A phenylalanine on a loop of urea amidohydrolase was the most distinctive residue of this binding site, with side chains from two helices of the starting minibinder gathered around its ring.

Target sequence: MLLTPKGYRIEMLDHHQKENLAHDLIHGFKNVSEYINGVCYETVAYVQYLLHPTKISLREMETITGKHWVEKFTTQREWTGETIPAGTALGFYRINSSGFFHFALAVGGTQIRAVNGLTLGASWAFEVNLPSVLGPRNEDGTYNYDNSKIRVYLMYL

Starting minibinder, 65 residues: QSDLRDRLSPETYRRFMDVVEELNREEKREMAEAMIELFRKGNLNDEGMKELLEEFAEKIERRRS

The two are predicted to dock like this:
């Protein structure tokens, strides 16, 4: 059983209720921090579970932590600045560390929500514009962020 | 993961969370943009955030009075 900060039990939601909650979280009518404890990875995984409950099990929701969530998203497509369908997960990859450092959820257009991401989403209350944070894309496809080069990926279960 | 908690004292981070809870939709957008500017200037730290939080706390008080 997955426990939430407010005792909300996601296994009790039917399909329609899961879709409605996901919609509200994506568009900011509800705050994910009231529903699950965790950092950027767990909060995005929670919404991904609501949208795709056959692709993430309740045991996985209870046991996977942190950046190990990236391993569930086996298809990864580099974002090149195009609009992003709402509900898509995003991964932010730091080249000099050869690893992901942040996870976020698309709101639509080039907007995201996240937690624990500095300017890439410090609070789920914020709707963040990716171009405003990242600036122009370099010729090699990277963005300059936080004194390093990063790539942005659309992440799929 | 590096996040805002790593850049602020526990007290300032707690105040950040409290202030954000009280913001309306437009104020949330304004604060997110202001934090981007602080970050670009190297001022997304305890001192810069305290000033920003005071600004938005005053905005909340004026809206409610």
């Amino acid at each position: 059983m997955l426990l939430t900060p407010k005792g909300y039990r996601i296994e009790m939601l039917d399909h329609h209720q899961k879709e409605n909650l996901a919609h509200d979280l994506i568009h900011g009518f509800k705050n994910v921090s009231e529903y699950i404890n965790g950092v950027c990875y767990e909060t995005v995984a929670y919404v991904q579970y609501l949208l795709h409950p056959t692709k993430i099990s309740l045991r996985e929701m209870e046991t996977i932590t942190g950046k190990h969530w990236v391993e569930k998203f086996t298809t990864q497509r580099e974002w090149t600045g195009e609009t992003i369908p709402a509900g898509t997960a995003l991964g932010f990859y730091r080249i000099n560390s050869s690893g992901f450092f942040h996870f976020a959820l698309a709101v639509g257009g080039t907007q995201i929500r996240a937690v624990n991401g500095l300017t890439l989403g410090a609070s789920w209350a914020f709707e963040v514009n990716l171009p405003s944070v990242l600036g122009p894309r370099n010729e090699d496809g990277t963005y300059n962020y936080d004194n390093s080069k990063i790539r942005v990926y659309l992440m799929y279960l | 993961q590096s996040d805002l908690r790593d850049r602020l004292s526990p007290e300032t981070y707690r105040r950040f969370m409290d202030v954000v809870e009280e913001l309306n939709r437009e104020e949330k957008r304004e604060m997110a943009e202001a934090m981007i500017e602080l970050f670009r200037k190297g001022n997304l730290n305890d001192e810069g955030m305290k000033e920003l939080l005071e600004e938005f706390a005053e905005k909340i008080e004026r809206r409610r009075s």

Every structure here was modelled, and every statement about binding is a prediction drawn from those models, not a measurement.

The ring belonged to target Phe126, and binder Phe16, Val20, Met31, Ala32 and Met35 surrounded it. Further along the binder's second helix, Ile36 and Phe39 rested on target Thr119 and nearby residues. The binder's N-terminal loop lay against target Asn116 and Leu118. Each round made replacements in the template, meaning the best design up to that point.

## Round 1: Gln1Phe and Met31Val

Gln1Phe at the N-terminus and Met31Val in helix 2 were strongly disfavored by the calculation. Gln1 had made no lasting contact, whereas Met31 had leaned on target Phe126. A short, branched valine may have covered the ring poorly, but the variant could not be placed reliably on the target, and neither replacement could be blamed alone.

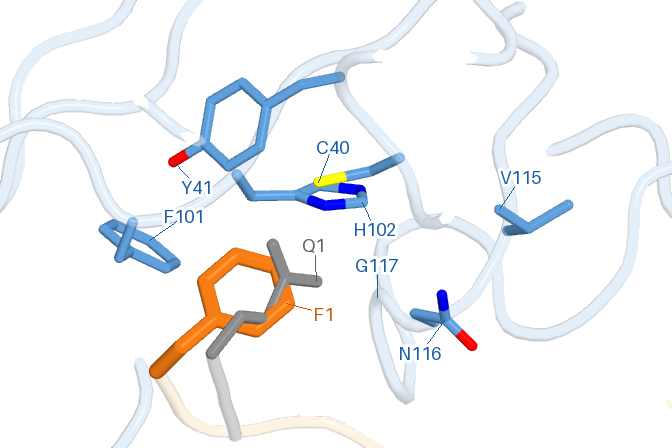
Gln1Phe near target Phe101, His102 and Asn116, with the old side chain in gray, the new one in orange and target residues in blue. These views use one predicted model apiece and draw its polar contacts as dashes; the description keeps to bonds found in a majority of the models.

## Round 2: Ala32Gln and Glu33Asp

With Ala32Gln and Glu33Asp in helix 2, the design was predicted to bind far more tightly, and it became the template. Gln32 kept alanine's contact with target Phe126 and added a hydrogen bond to the backbone of target Glu127. Binder Lys28 also came to rest on the ring. Position 33 had no stable contact before or after, so glutamine's long reach and polar tip were the likelier explanation, although the replacements were not separated.

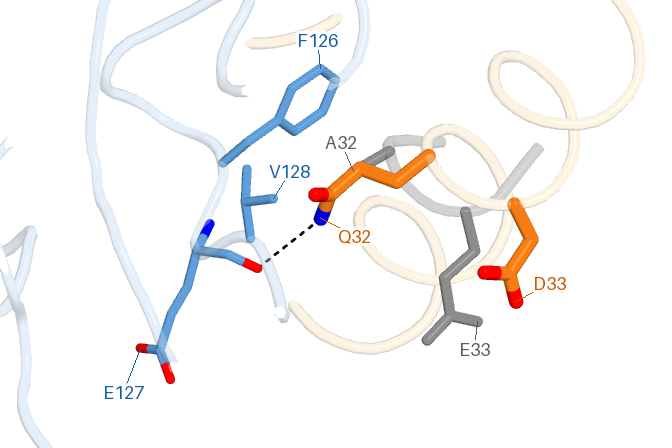
Ala32Gln and Glu33Asp, shown with target Phe126, Glu127 and Val128.

## Round 3: Asp3Gly

Asp3Gly, in the N-terminal loop, left predicted binding about the same and was not kept. Asp3 had touched and hydrogen-bonded to target Asn116, while glycine only grazed target Asn116 and Leu118. The backbones of binder Leu4 and Arg5 formed new hydrogen bonds to that asparagine, perhaps compensating for the missing side chain.

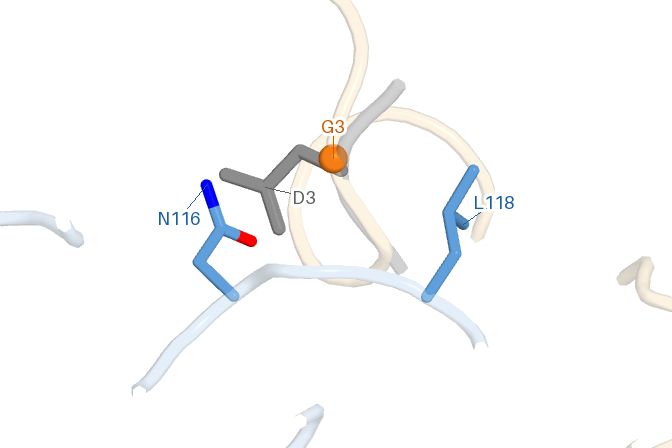
Asp3Gly beside target Asn116 and Leu118.

## Round 4: Asp3Ser

Asp3Ser was favored by the calculation and entered the template. Serine gave up aspartate's hydrogen bond but stayed against target Asn116, while binder Leu4 gained packing and hydrogen bonds with that residue, including a link between the two backbones. Serine may have let the loop's backbone approach, as glycine had, while preserving contact that glycine could not supply.

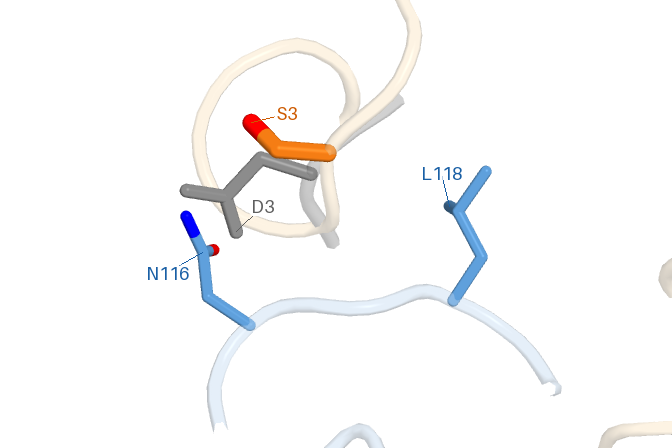
Asp3Ser beside target Asn116 and Leu118.

## Round 5: Ile36Val

Ile36Val in helix 2 was neither superior nor inferior by the score, so isoleucine stayed. Both side chains sat on target Thr119, suggesting that a slightly smaller branched hydrocarbon could do the same job. Elsewhere, binder Gln32 gained a hydrogen bond to the backbone of target Thr119, while the N-terminal loop lost bonds to target Arg94 and Asn116.

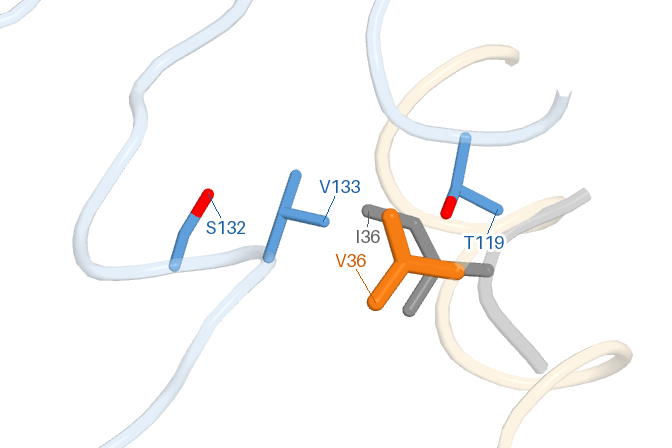
Ile36Val with target Thr119, Ser132 and Val133.

## Round 6: Glu58Ala

Glu58Ala made no appreciable difference to predicted binding, and the template was retained. This position in helix 3 had no persistent contact with the target as either residue, so removing its charge apparently left the interface undisturbed.

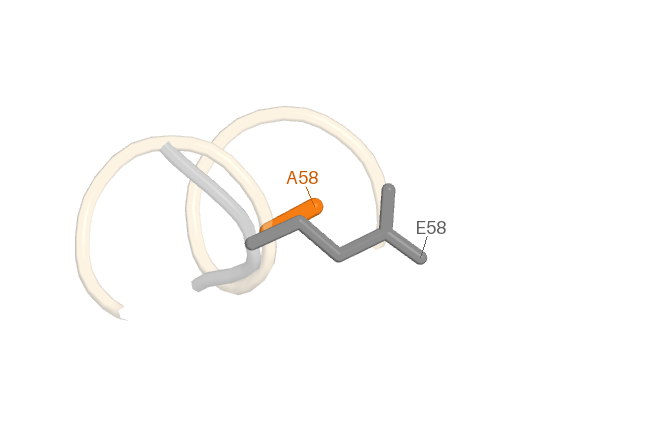
Glu58Ala, with no target residue close enough to be drawn.

## Round 7: Ser3Tyr and Met31Leu

After Ser3Tyr and Met31Leu, predicted binding was far weaker, and both were discarded. Tyr3 still touched target Asn116 and extended to target Val39 and Cys40. Leu31, like methionine, lay on target Phe126, but binder Leu44 lost contact with target Leu118. The bulky tyrosine may have shifted the loop, or the branched leucine may have fitted the ring less well. The contacts alone did not explain so large a loss.

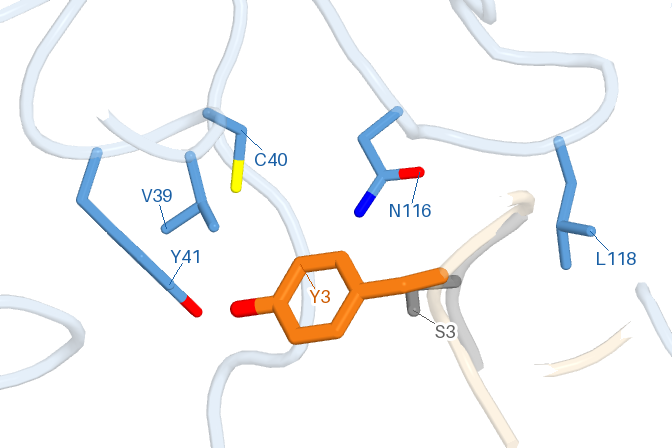
Ser3Tyr among target Val39, Cys40, Tyr41, Asn116 and Leu118.

## Round 8: Lys28Gln

The calculation was indifferent to Lys28Gln in helix 2, and the template kept its lysine. Lys28 had touched target Ala125 and Phe126, whereas glutamine touched only the ring. Binder Leu4 also left target Leu118, and binder Glu21 lost a hydrogen bond to target Asn31. Neither these contacts nor the positive charge appeared essential.

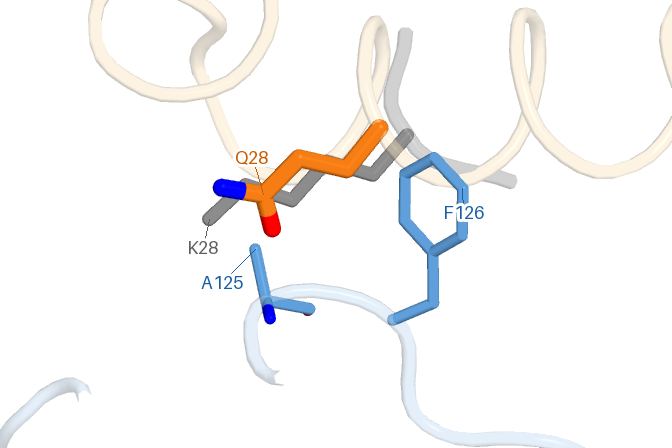
Lys28Gln next to target Ala125 and Phe126.

## Round 9: Ser2Asp and Lys28Gln

Combining Ser2Asp in the N-terminal loop with Lys28Gln gave about the same predicted binding as the template, which remained in place. Asp2 turned serine's hydrogen bond with target Arg94 into a salt bridge and stayed against target Phe101. Gln28 behaved as before. Comparison with the previous round suggested that the salt bridge added little, perhaps because charged groups must shed water to pair.

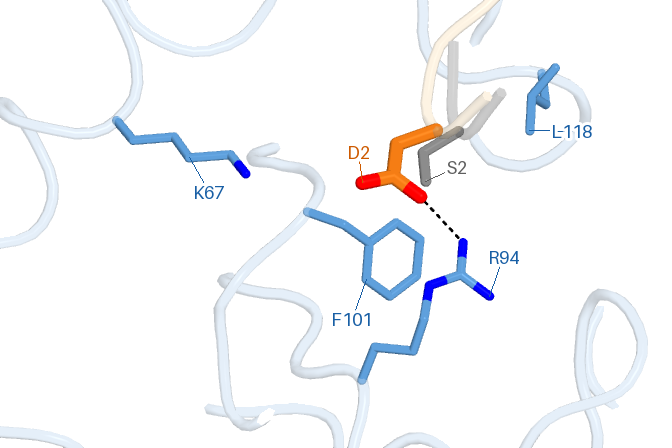
Ser2Asp with target Lys67, Arg94, Phe101 and Leu118.

## Round 10: Arg5Ala and Gln32Asn

The variant carrying Arg5Ala and Gln32Asn was inferior by the score and was set aside. In the loop, Ala5 kept the backbone hydrogen bond to target Asn116 but lost arginine's packing there, and binder Leu4 came off target Leu118. Asn32 still touched target Phe126 but no longer bonded to the backbone of target Glu127. Asparagine is one methylene shorter than glutamine and probably could not reach, though either replacement may have contributed.

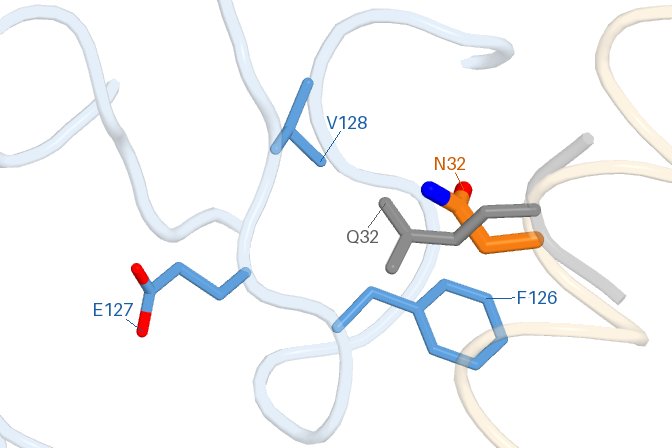
Gln32Asn alongside target Phe126, Glu127 and Val128.

## Round 11: Leu4Trp

With Leu4Trp alone, the design was predicted to bind more weakly, so leucine stayed. Tryptophan kept the packing on target Asn116 and Leu118 and reached target Ala122, but its backbone no longer hydrogen-bonded to the asparagine. Binder Ser2 lost its hold on target Arg94 and Phe101, as did Ser3 on target Asn116. The large indole seemed to gain contact at the price of displacing the surrounding loop.

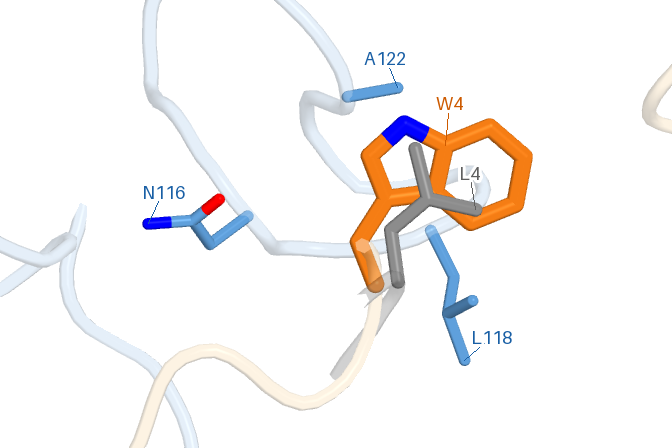
Leu4Trp against target Asn116, Leu118 and Ala122.

## Round 12: Ser3Val and Leu44Phe

Ser3Val and Leu44Phe were disfavored by the calculation and were not carried forward. Val3 touched target Asn116 as serine had. Phe44, in the loop after helix 2, took over leucine's contact with target Leu118, and binder Ile36 gained contact with target Val133. These similar contacts offered no clear reason for the decline.

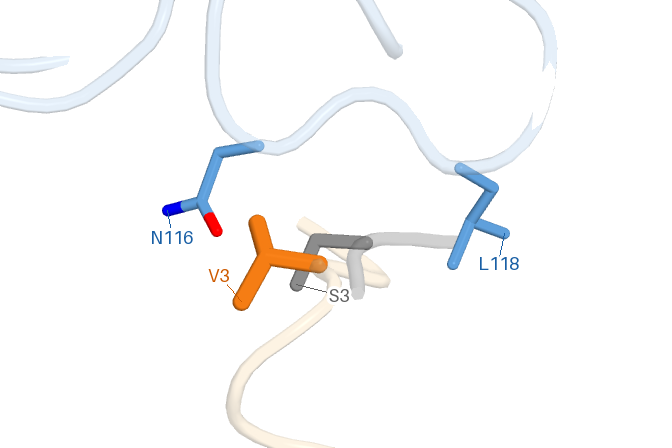
Ser3Val near target Asn116 and Leu118.

## Round 13: Ile36Asn and Phe39Trp

Ile36Asn and Phe39Trp, one turn apart on helix 2, made predicted binding far weaker, and the template stood. Ile36 had rested on target Thr119, and Phe39 on target Thr119, Tyr145 and Asp146. No trustworthy arrangement of the new complex emerged. A polar amide in place of a hydrocarbon, an oversized ring, or both could have spoiled the fit of this helix face.

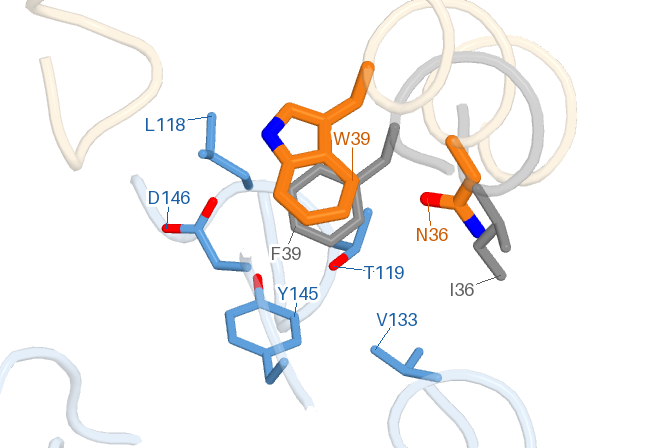
Ile36Asn and Phe39Trp with target Leu118, Thr119, Val133, Tyr145 and Asp146.

## Round 14: Met31Ser and Phe39Tyr

Met31Ser with Phe39Tyr was far inferior by the score and was dropped. The binder's placement was again too uncertain for new contacts to be read. Serine would remove most of the nonpolar side chain that had met target Phe126, while tyrosine would add a hydroxyl near target Thr119, Tyr145 and Asp146. Either could have been costly.

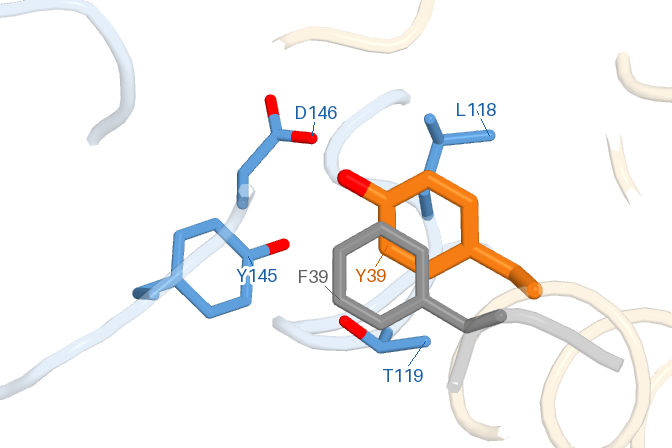
Phe39Tyr with target Leu118, Thr119, Tyr145 and Asp146.

## Round 15: Leu4Pro and Tyr13Gln

The design with Leu4Pro and Tyr13Gln was predicted to bind much more weakly and was not adopted. Pro4 touched target Gly117 and Leu118 but lost leucine's backbone hydrogen bonds to target Asn116, and binder Ser2 and Ser3 lost their contacts too. Proline has no backbone NH and restricts the chain's shape, which could explain the disruption. In helix 1, Tyr13 had only brushed target Asn116 and Ala122, and Gln13 made no regular contact, but its share of the loss remained unknown.

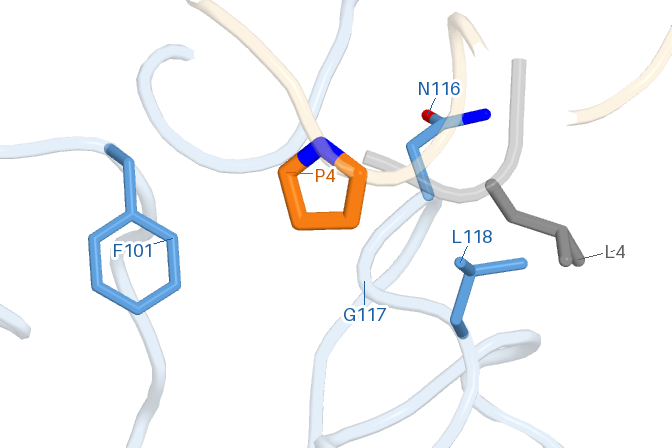
Leu4Pro near target Phe101, Asn116, Gly117 and Leu118, with the old binder laid onto the new pose.

## Round 16: Ser2Asp and Phe39Leu

Ser2Asp together with Phe39Leu gave stronger predicted binding, and both joined the template. Asp2 again formed a salt bridge with target Arg94 and touched target Phe101. Leu39 retained phenylalanine's contacts with target Thr119, Tyr145 and Asp146, while binder Ile36 gained contact with target Ser132 and Val133. On the other hand, binder Met35 left target Phe126, Arg5 stopped packing against target Asn116, and Arg7 came near the like charge of target Arg94.

Since Ser2Asp had added little in round 9, the smaller leucine may have helped by letting helix 2 settle closer. It was never tried alone, however, so the gain belonged to the pair.

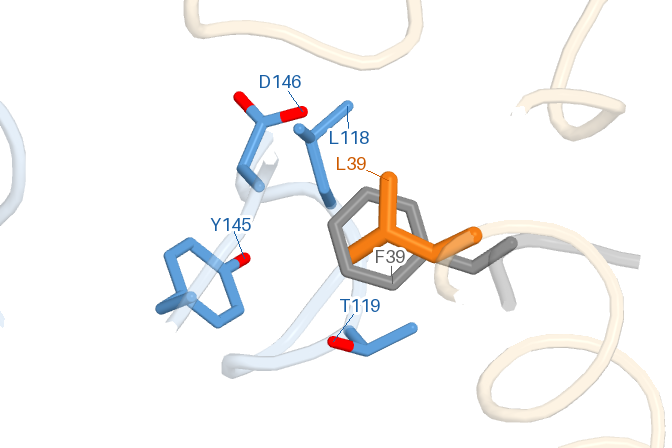
Phe39Leu facing target Leu118, Thr119, Tyr145 and Asp146.

## Round 17: Val20Gly and Ile36Ala

Val20Gly in helix 1 and Ile36Ala in helix 2 were heavily disfavored by the calculation, leaving the template unchanged. Gly20 scarcely reached target Phe126, and Ala36 only skimmed target Thr119, Ser132 and Val133. Binder Leu23 gained contact with the ring, but the N-terminal loop loosened from target Asn116. Lost nonpolar packing at both patches was a plausible cause, and glycine may also have destabilized its helix.

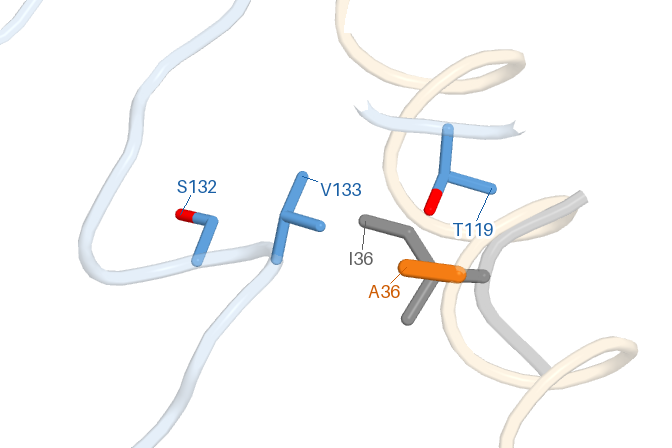
Ile36Ala opposite target Thr119, Ser132 and Val133.

## Round 18: Val20Leu and Gln32Ala

With Val20Leu and Gln32Ala, predicted binding was weaker, and neither was kept. Leu20 held valine's contact with target Phe126 and added target Ala125. Ala32 still touched the ring but could not bond to the backbone of target Glu127, and binder Leu4 lost its backbone-to-backbone link with target Asn116. The result agreed with rounds 2 and 10 in suggesting that glutamine's hydrogen bond mattered, although a cost from Leu20 could not be excluded.

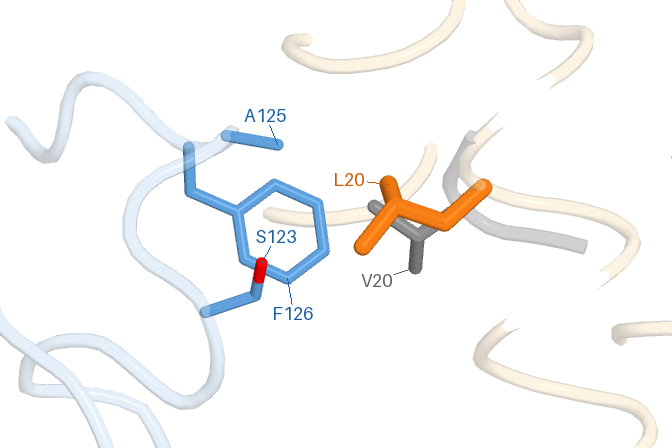
Val20Leu beside target Ser123, Ala125 and Phe126.

## Round 19: Arg7Ala and Arg40Ala

Arg7Ala in the N-terminal loop and Arg40Ala in helix 2 came out about level by the score, so both arginines stayed. Ala7 lost the salt bridge to target Asp146 and most contact with target Leu118, while Ala40 lost the hydrogen bond to the backbone of target Ser132. Relief of the repulsion between binder Arg7 and target Arg94 may have offset these losses, or the interactions may have been worth little.

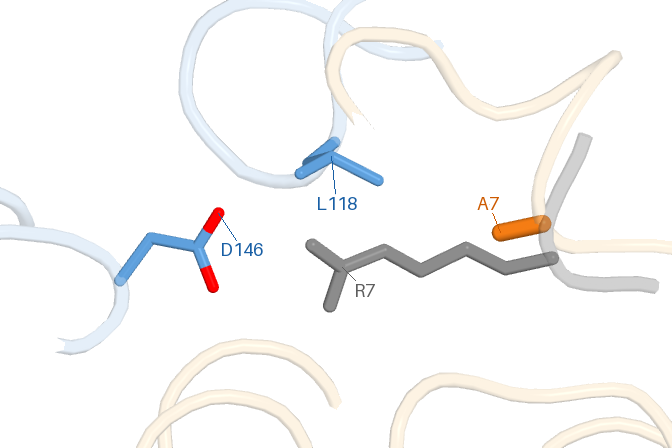
Arg7Ala near target Leu118 and Asp146.

## The final design and what the target wanted

The best design was the template from round 16, which carried Ser2Asp, Asp3Ser, Ala32Gln, Glu33Asp and Phe39Leu. It was predicted to bind far more tightly than the starting design, and its interface was modelled with confidence.

Final sequence: QDSLRDRLSPETYRRFMDVVEELNREEKREMQDAMIELLRKGNLNDEGMKELLEEFAEKIERRRS

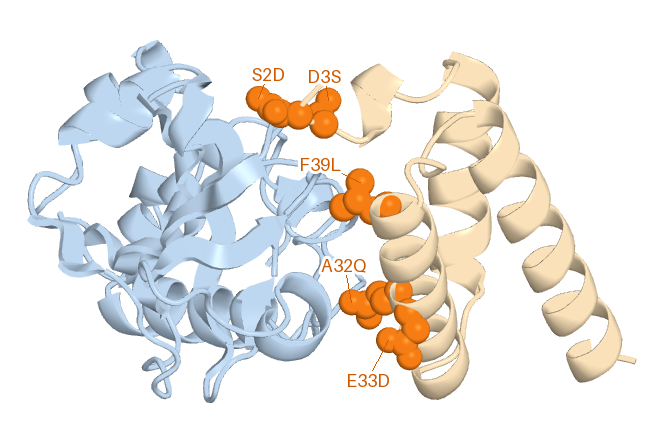
The whole final complex, with the target in pale blue, the binder in pale orange and the side chains that differ from the start as orange spheres.

The predictions favored a nonpolar enclosure for target Phe126, built from binder Phe16, Val20 and Met31, with a glutamine at position 32 long enough to reach the backbone of target Glu127. Every variant that replaced Met31 fared far worse, though each carried another replacement. Over target Thr119, they favored medium-sized hydrophobic side chains: isoleucine or valine at binder position 36, and leucine at 39, which was tried only alongside Asp2. At target Asn116 and Leu118, they favored a small serine at binder position 3 and a leucine at 4 with its backbone free to hydrogen-bond.

The charges at binder positions 7, 28, 40 and 58 appeared dispensable. The predictions argued against tryptophan at position 4 and, on the evidence of paired replacements, against proline at 4, larger side chains at 3, shorter ones at 32, glycine at 20, alanine or asparagine at 36, and tyrosine or tryptophan at 39.